User: The target is a cupin type-2 domain-containing protein from Candidatus Moranbacteria, possibly just one domain of it.

Target sequence: MNIILQDKARFFDDPEGRRAWIYGFSEYEFQYDEQQSRTVLKWHHHEKIWETIYIIEGELITRWKENGEEKEQAVKAGDLIEPGFVSHTFENRSDGVTKFITVKLVLSGKDKKEVIEKDKVYD

Starting minibinder: GKRETLDRIQASLKELSKDPDPAEEDVDEVHSMVVPLANRLGMAQELHPLFRRVKEGFVAQDYKRVVAVMEEIAALMAERVSAEEAAAQ

Co-folded model of the target and the binder:
């Protein structure tokens, strides 16, 4: 039995409006995330991480690029997102905080923790 | 440019396909060229099902399978690069 209380999670406060409580393991990372109202994150893609994102509460606009066009889709509580390797961002167009879970599976690399910390390629 | 990156990818995959047990590091290096090119071509989303197979191959540590799937991806990217070059003529 392993129990990690939230006050032991690594806290990350992104000026772009995302707060994360991060629980790191050898092969993957679990995050609880809050994206503040009326925010948009930087466009990015991953190369060595496969993410799964589950919406707990609130609304989020998933935005991605497809065939030279920007696409978007609203998601809400109960919806799941797998960005894969597509260039994407998340936008909260609501007046509330959107709460979600992010699981980051590391696909390659000998130092999994270092891979997770460095595997964002900004647009 | 895009053609030059594609040529490097295809040359690397050709060499890796000859190896019955390719090293993770070599496969990962090619994958790190494939993903940015797919995004630059606007193809990363339409290639998502194939990238899911790449993910499954990495998880299974089946690098021969990863190479084979990346060859499929590279072939589709080659068609797009050729189409872009033809449109620019």
């Amino acid at each position: 039995m392993n129990i990690i209380l939230q006050d032991k999670a690594r806290f990350f406060d992104d000026p772009e409006g995302r707060r994360a409580w991060i629980y790191g393991f050898s092969e993957y990372e679990f995050q609880y995330d809050e994206q503040q109202s009326r925010t948009v994150l930087k466009w990015h893609h991953h190369e060595k991480i496969w993410e799964t994102i589950y919406i707990i509460e609130g609304e989020l606009i998933t935005r991605w690029k497809e065939n030279g066009e920007e696409k978007e889709q609203a998601v809400k509580a109960g919806d799941l997102i797998e960005p894969g390797f597509v260039s994407h961002t998340f936008e909260n167009r609501s007046d509330g905080v959107t709460k979600f879970i992010t699981v980051k599976l590391v696909l390659s690399g000998k130092d999994k923790k270092e891979v997770i910390e460095k595997d964002k390629v900004y647009d | 440019g895009k053609r030059e990156t594609l040529d490097r990818i295809q040359a690397s995959l050709k060499e890796l396909s000859k190896d019955p047990d390719p090293a993770e590091e070599d496969v990962d290096e090619v994958h790190s060229m494939v993903v940015p090119l797919a995004n630059r071509l606007g193809m990363a989303q339409e290639l998502h099902p194939l990238f899911r197979r790449v993910k499954e191959g990495f998880v299974a540590q089946d690098y021969k399978r990863v190479v084979a799937v990346m060859e499929e991806i590279a072939a589709l990217m080659a068609e797009r690069v050729s189409a872009e070059e033809a449109a620019a003529q």

Where do they meet?

Model: The binder's second and third helices and their connecting loop face a site made largely of target loops, around H45 to K48, N67, E82 to S87 and L107 to K110, with strand residues such as W50. All structures and binding effects here are computed, not measured.

User: Each design is compared with the parent sequence, the best so far. Binder S32 grazes target E47 and K48, and F51 rests on target F85. True or false: S32->D + F51->R would outperform the starting sequence.

Model: False, it is predicted to underperform. D32 forms a salt bridge with target K48 but sits near the negative E47. R51 reaches target W50, F85 and the G84 backbone. Repulsion, or a charge among aromatic rings, may outweigh those gains.

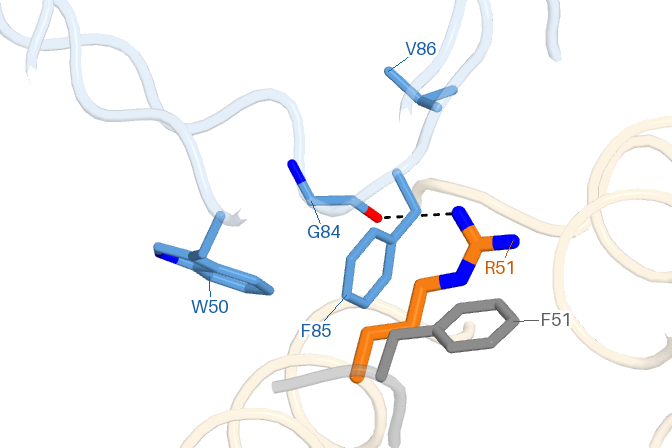
F51->R near target W50, G84 and F85, with the old side chain gray, the new one orange and target residues blue. Each close-up shows one of several predicted models, with close polar atoms joined by dashes; the text counts only contacts that most of the models share.

User: Binder N39 hydrogen-bonds to the target backbone at F85 and S87, and loop residue A44 touches target V86. With N39->H + A44->P, would binding get stronger?

Model: Yes, it is predicted to strengthen, and this becomes the parent sequence. H39 keeps the F85 bond and both leans on and hydrogen-bonds to target H45. P44 still touches V86 and may stiffen the loop. Either mutation could be responsible.

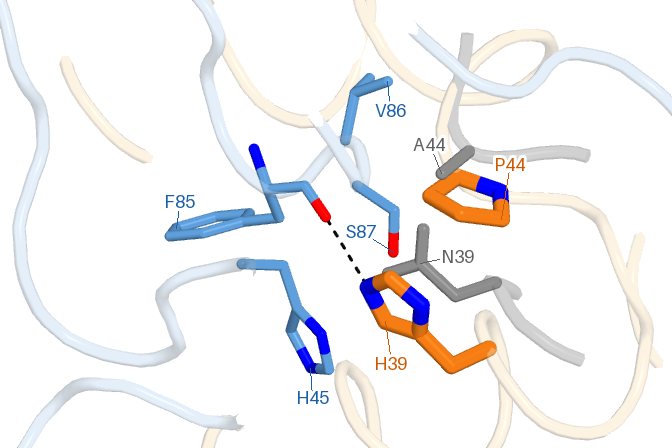
N39->H + A44->P with target H45, F85, V86 and S87.

User: Binder E25 now has a salt bridge with target K110, and F51 lies against F85. Would E25->W + F51->L hurt the grip?

Model: Yes, the modelled grip weakens. W25 finds no lasting contact, so the salt bridge goes unreplaced. L51 still meets F85, perhaps less snugly than a ring does.

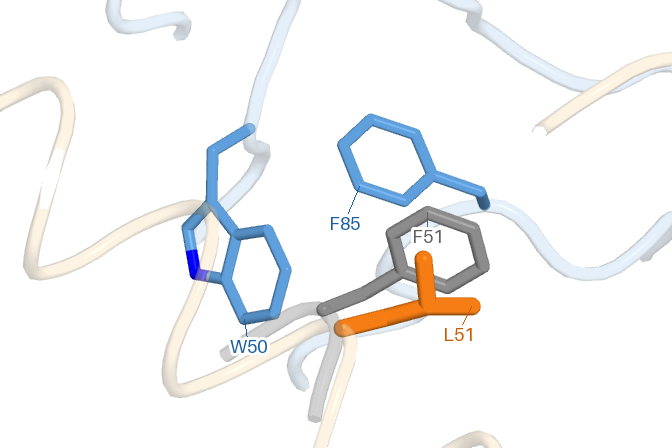
F51->L beside target W50 and F85.

User: On the third helix, R52 touches target W50, and K55 touches W50 and L107. Does R52->Q + K55->Y raise, lower or preserve binding?

Model: It lowers predicted binding. Both keep their partners and Y55 adds target L105, but binder P44 and Q45 lose target V86. The bulky ring may shift how the helix sits.

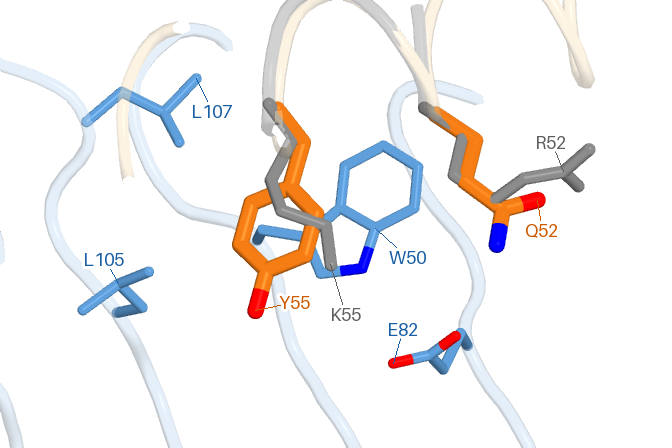
R52->Q + K55->Y among target W50, E82, L105 and L107.

User: In the parent sequence, S32 hydrogen-bonds to target K48 and F51 meets F85. How would you describe the impact of S32->F + F51->L?

Model: Strongly negative, by prediction. F32 presses against K48 without the hydrogen bond, L51 stays on F85, and binder P36 loses target E47. The drop exceeds that of the earlier L51 design, suggesting that bulk at 32 is costly.

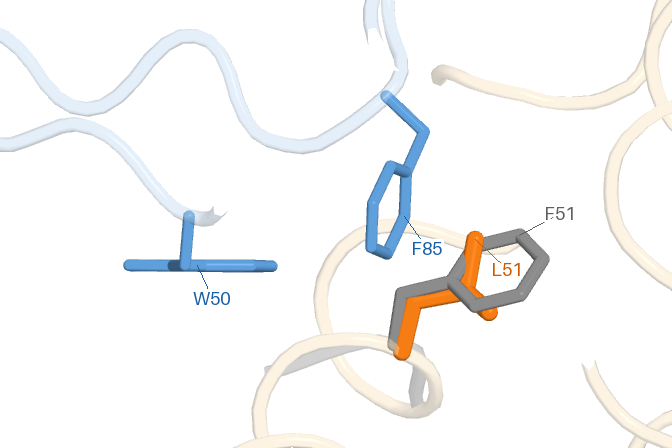
F51->L next to target W50 and F85.

User: Binder Q45 touches target E66 and V86, and R52 lies on W50. Does Q45->H + R52->L reduce binding?

Model: No, predicted binding holds, and the parent sequence stays. Both replacements keep the same partners. Leucine can plausibly stand in for arginine's hydrocarbon stem against tryptophan.

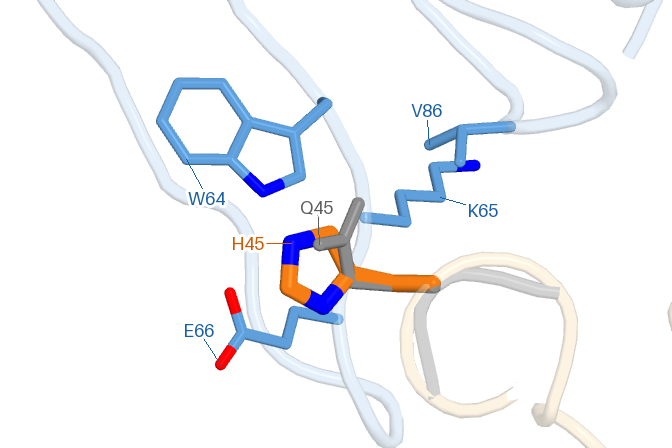
Q45->H near target W64, K65, E66 and V86.

User: Binder P44 touches target V86, while F58 covers target L107 and S108. True or false: P44->N + F58->A would outperform the parent sequence.

Model: False, it is predicted to do far worse. N44 hydrogen-bonds to the target's F85 backbone, but binder H39 loses its own bond there, and A58 only brushes L107. Lost hydrophobic cover and a looser loop could both contribute.

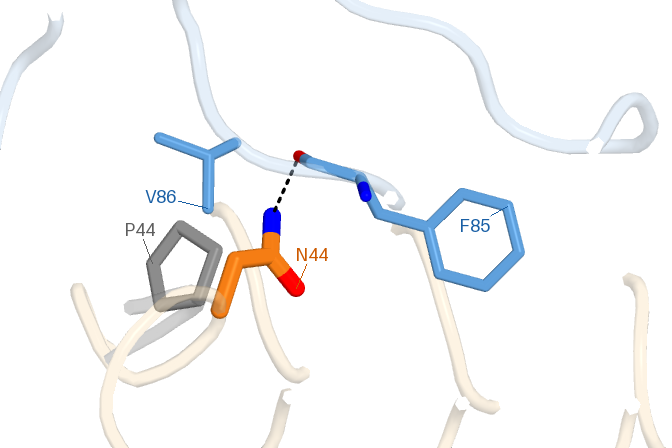
P44->N beside target F85 and V86.

User: H31, on the second helix, touches target F85, and R53 has no lasting target contact. With H31->F + R53->Q, would binding get stronger?

Model: Yes, it is expected to, and this is the new parent sequence. F31 fits against target K48, F85 and L107, a nonpolar pocket once the lysine's stem is included. Q53 stays out of contact, so F31 is the likelier cause, though it is not tried alone.

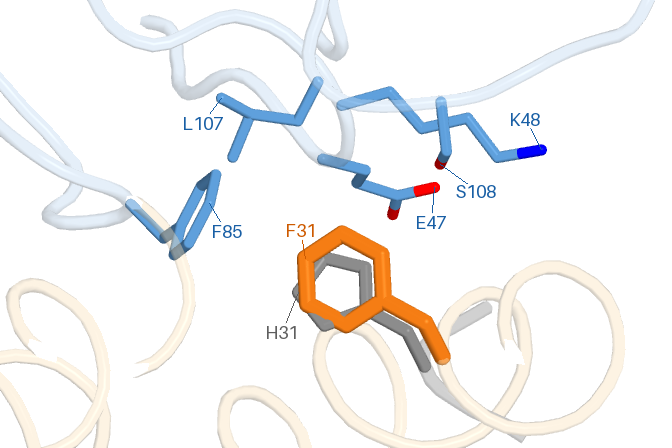
H31->F amid target E47, K48, F85, L107 and S108.

User: D7 and K14, on the binder's first helix, make no steady target contact. Would D7->E + K14->A hurt the grip?

Model: No, the computed grip holds steady, and the parent sequence is kept. Neither replacement engages the target, which probably explains the tie.

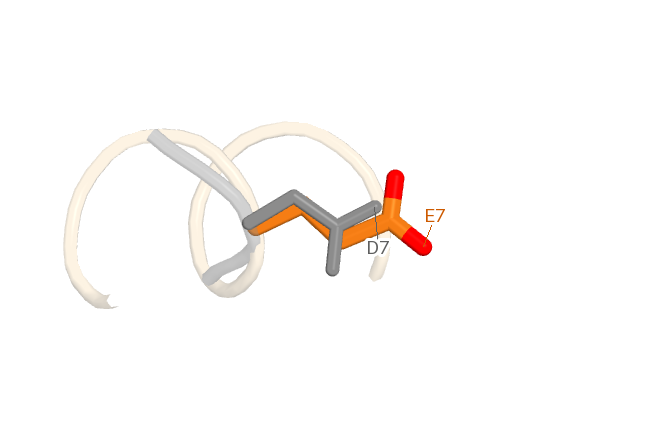
D7->E, with no target residue close enough to draw.

User: Binder E46 grazes target N67. R52 lies on W50 and now also forms a salt bridge with target E82. Does E46->Q + R52->L raise, lower or preserve binding?

Model: It preserves predicted binding, so neither is carried forward. Q46 has no steady partner, and L52 keeps W50 without the salt bridge, which therefore seems dispensable.

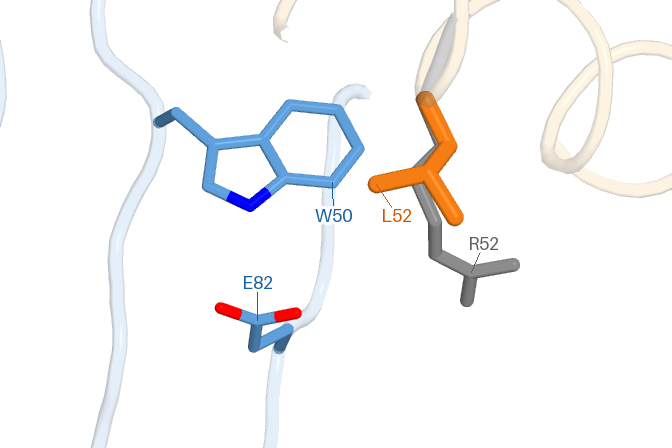
R52->L with target W50 and E82.

User: Binder E24 skims the target around L107 to G109, and F51 rests on F85. What is the impact of E24->L + F51->E?

Model: Negative, the prediction says. L24 only grazes target S108. E51 touches F85 and bonds to its backbone, but binder F31 loses L107 and binder H48 loses W50. Burying a carboxylate in this aromatic patch is probably costly.

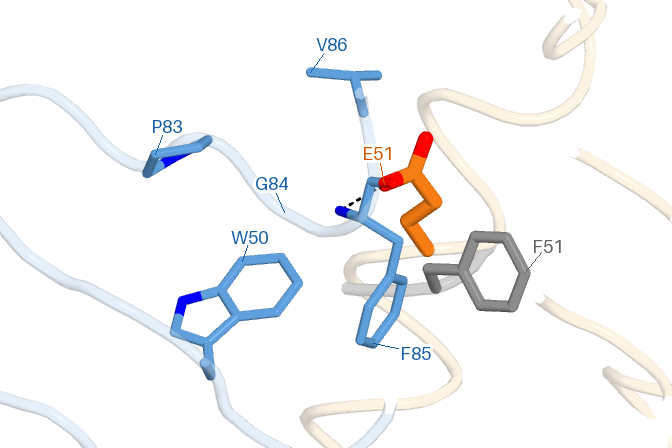
F51->E near target W50, G84, F85 and V86.

User: Binder D28 forms a salt bridge with target K48 and a hydrogen bond with S108, while K55 lies along W50 and L107. Does D28->T + K55->M reduce binding?

Model: Yes, it reduces predicted binding. M55 adds target L105, but T28 merely touches S108, and binder S32 and H39 lose hydrogen bonds too. The missing polar links seem to outweigh the extra hydrophobic contact.

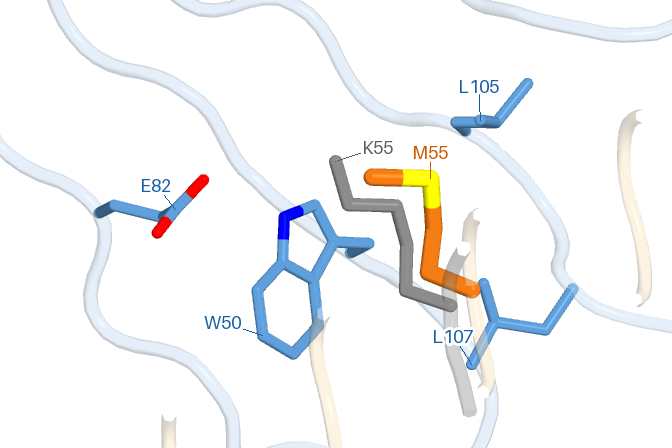
K55->M among target W50, E82, L105 and L107.

User: Binder S32 hydrogen-bonds to target K48, and H39 to target H45 and the F85 backbone. True or false: S32->R + H39->L would outperform the parent sequence.

Model: False, it is predicted to fall far behind. R32 puts a positive charge beside K48, whose salt bridge with D28 disappears. L39 touches target H45 and E47, but its side chain cannot hydrogen-bond. Both changes plausibly hurt.

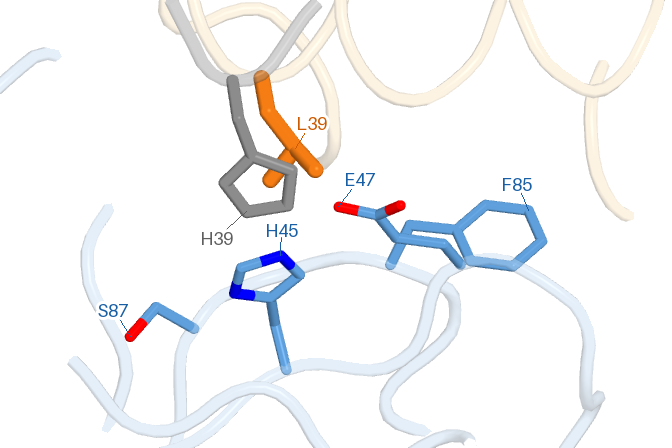
H39->L near target H45, E47, F85 and S87.

User: F31 sits against target K48, F85 and L107, and R52 meets W50 and E82. With F31->V + R52->V, would binding get stronger?

Model: No, it is expected to weaken. V31 only brushes target E47, while V52 keeps W50. Since leucine is tolerated at 52, the vacated pocket at 31 is the likelier cause.

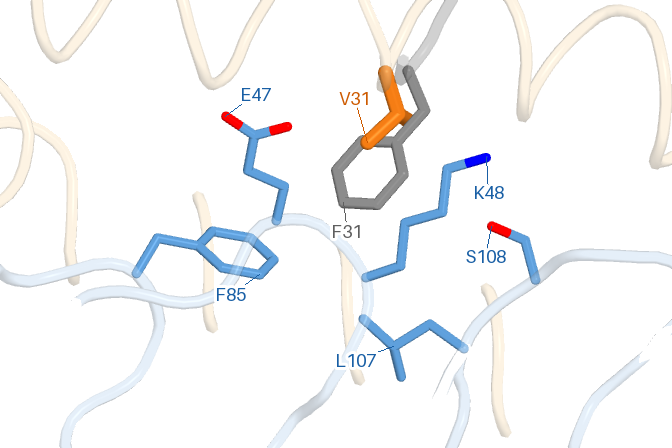
F31->V with target E47, K48, F85, L107 and S108.

User: D28 links to target K48 and S108, and F58 covers L107 and S108. Would D28->E + F58->E hurt the grip?

Model: Yes, the modelled grip weakens. E28 touches S108 but makes neither polar link, and binder S32 loses its K48 bond. E58 retains only L107. Glutamate may be too long at 28 and too polar at 58.

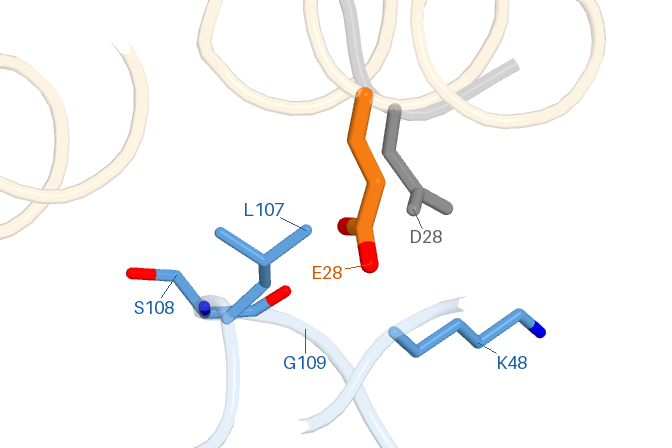
D28->E beside target K48, L107, S108 and G109.

User: Binder H39 bonds to target H45 and the F85 backbone, and binder H48 touches W50. Does H39->N + H48->F raise, lower or preserve binding?

Model: It preserves predicted binding, leaving the parent sequence unchanged. F48 spreads across target W50, E82 and G84, while N39 keeps the F85 bond but loses target H45. A gain and a loss may be cancelling.

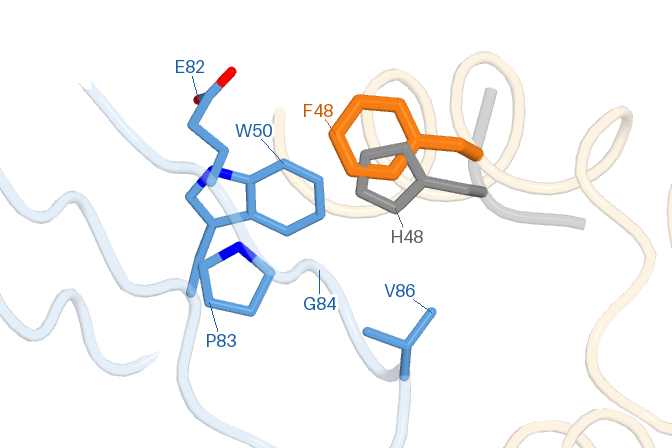
H48->F near target W50, E82, P83 and G84.

User: Again D28 holds target K48 and S108, and F51 rests on F85. How would you describe the impact of D28->N + F51->Y?

Model: Negative, according to the prediction. Y51 adds target W50, and N28 keeps the S108 bond, but both the salt bridge and S32's bond to K48 vanish. The lost charge may matter, though tyrosine's hydroxyl could also be at fault.

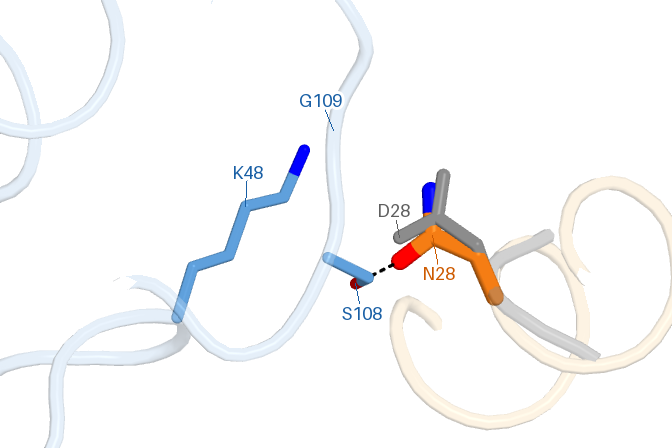
D28->N with target K48, S108 and G109.

User: Binder H48 touches target W50, and M70, on the fourth helix, has no steady target contact. Does H48->F + M70->F reduce binding?

Model: No, it increases predicted binding, and this becomes the parent sequence. F48 covers target W50, E82 and G84, this time with H39 retained, and binder G42 gains backbone hydrogen bonds to target N67 and G68. The broader ring contact probably helps. F70 stays off the target, but could act through the binder's core.

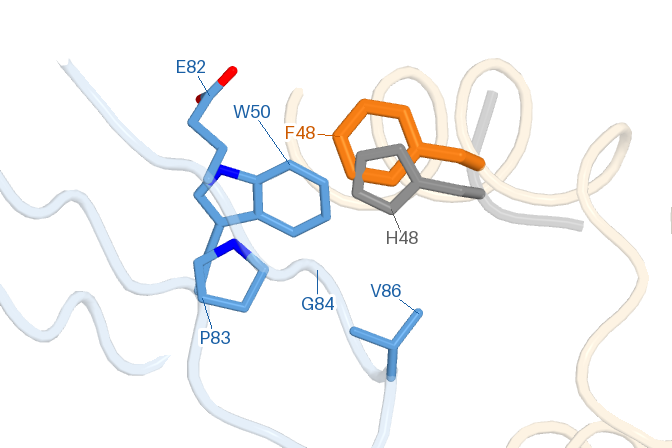
H48->F against target W50, E82, P83 and G84.

User: Which design is best overall?

Model: That last one, carrying H31->F + N39->H + A44->P + H48->F + R53->Q + M70->F. It is predicted to bind far better than the start, with a confidently modelled interface.

Final sequence: GKRETLDRIQASLKELSKDPDPAEEDVDEVFSMVVPLAHRLGMPQELFPLFRQVKEGFVAQDYKRVVAVFEEIAALMAERVSAEEAAAQ

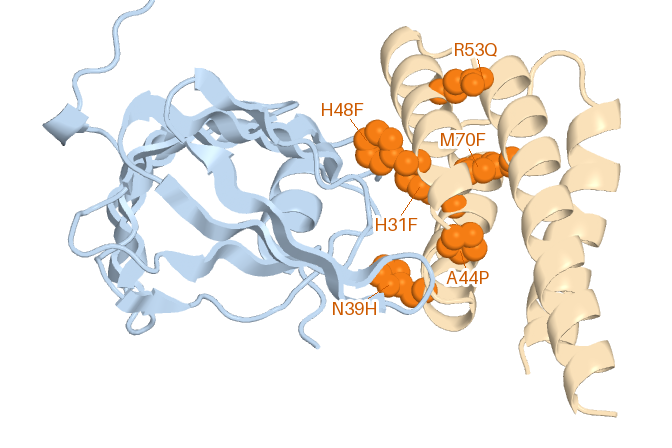
The final complex, with the target pale blue, the binder pale orange and side chains that differ from the start as orange spheres.

User: So what does this target want from a binder?

Model: The predictions favor phenylalanines at binder positions 31, 48, 51 and 58, covering the target's hydrophobic surface at W50, F85 and L107. Around them, they favor aspartate at 28 for target K48 and S108, a small serine at 32 for K48, and histidine at 39 near target H45 and the F85 backbone. The proline-containing loop lies alongside target N67 and G68, bonding backbone to backbone. Position 52 accepts leucine against W50, and 7 and 14 appear tolerant.

They disfavor bulk or charge at 32, smaller or charged residues at the aromatic positions, and replacing D28, even with glutamate or asparagine. Designs that replace K55, or put tyrosine at 51, also fall behind despite added contacts. Since every design changes a pair of residues, these preferences for single positions remain inferences.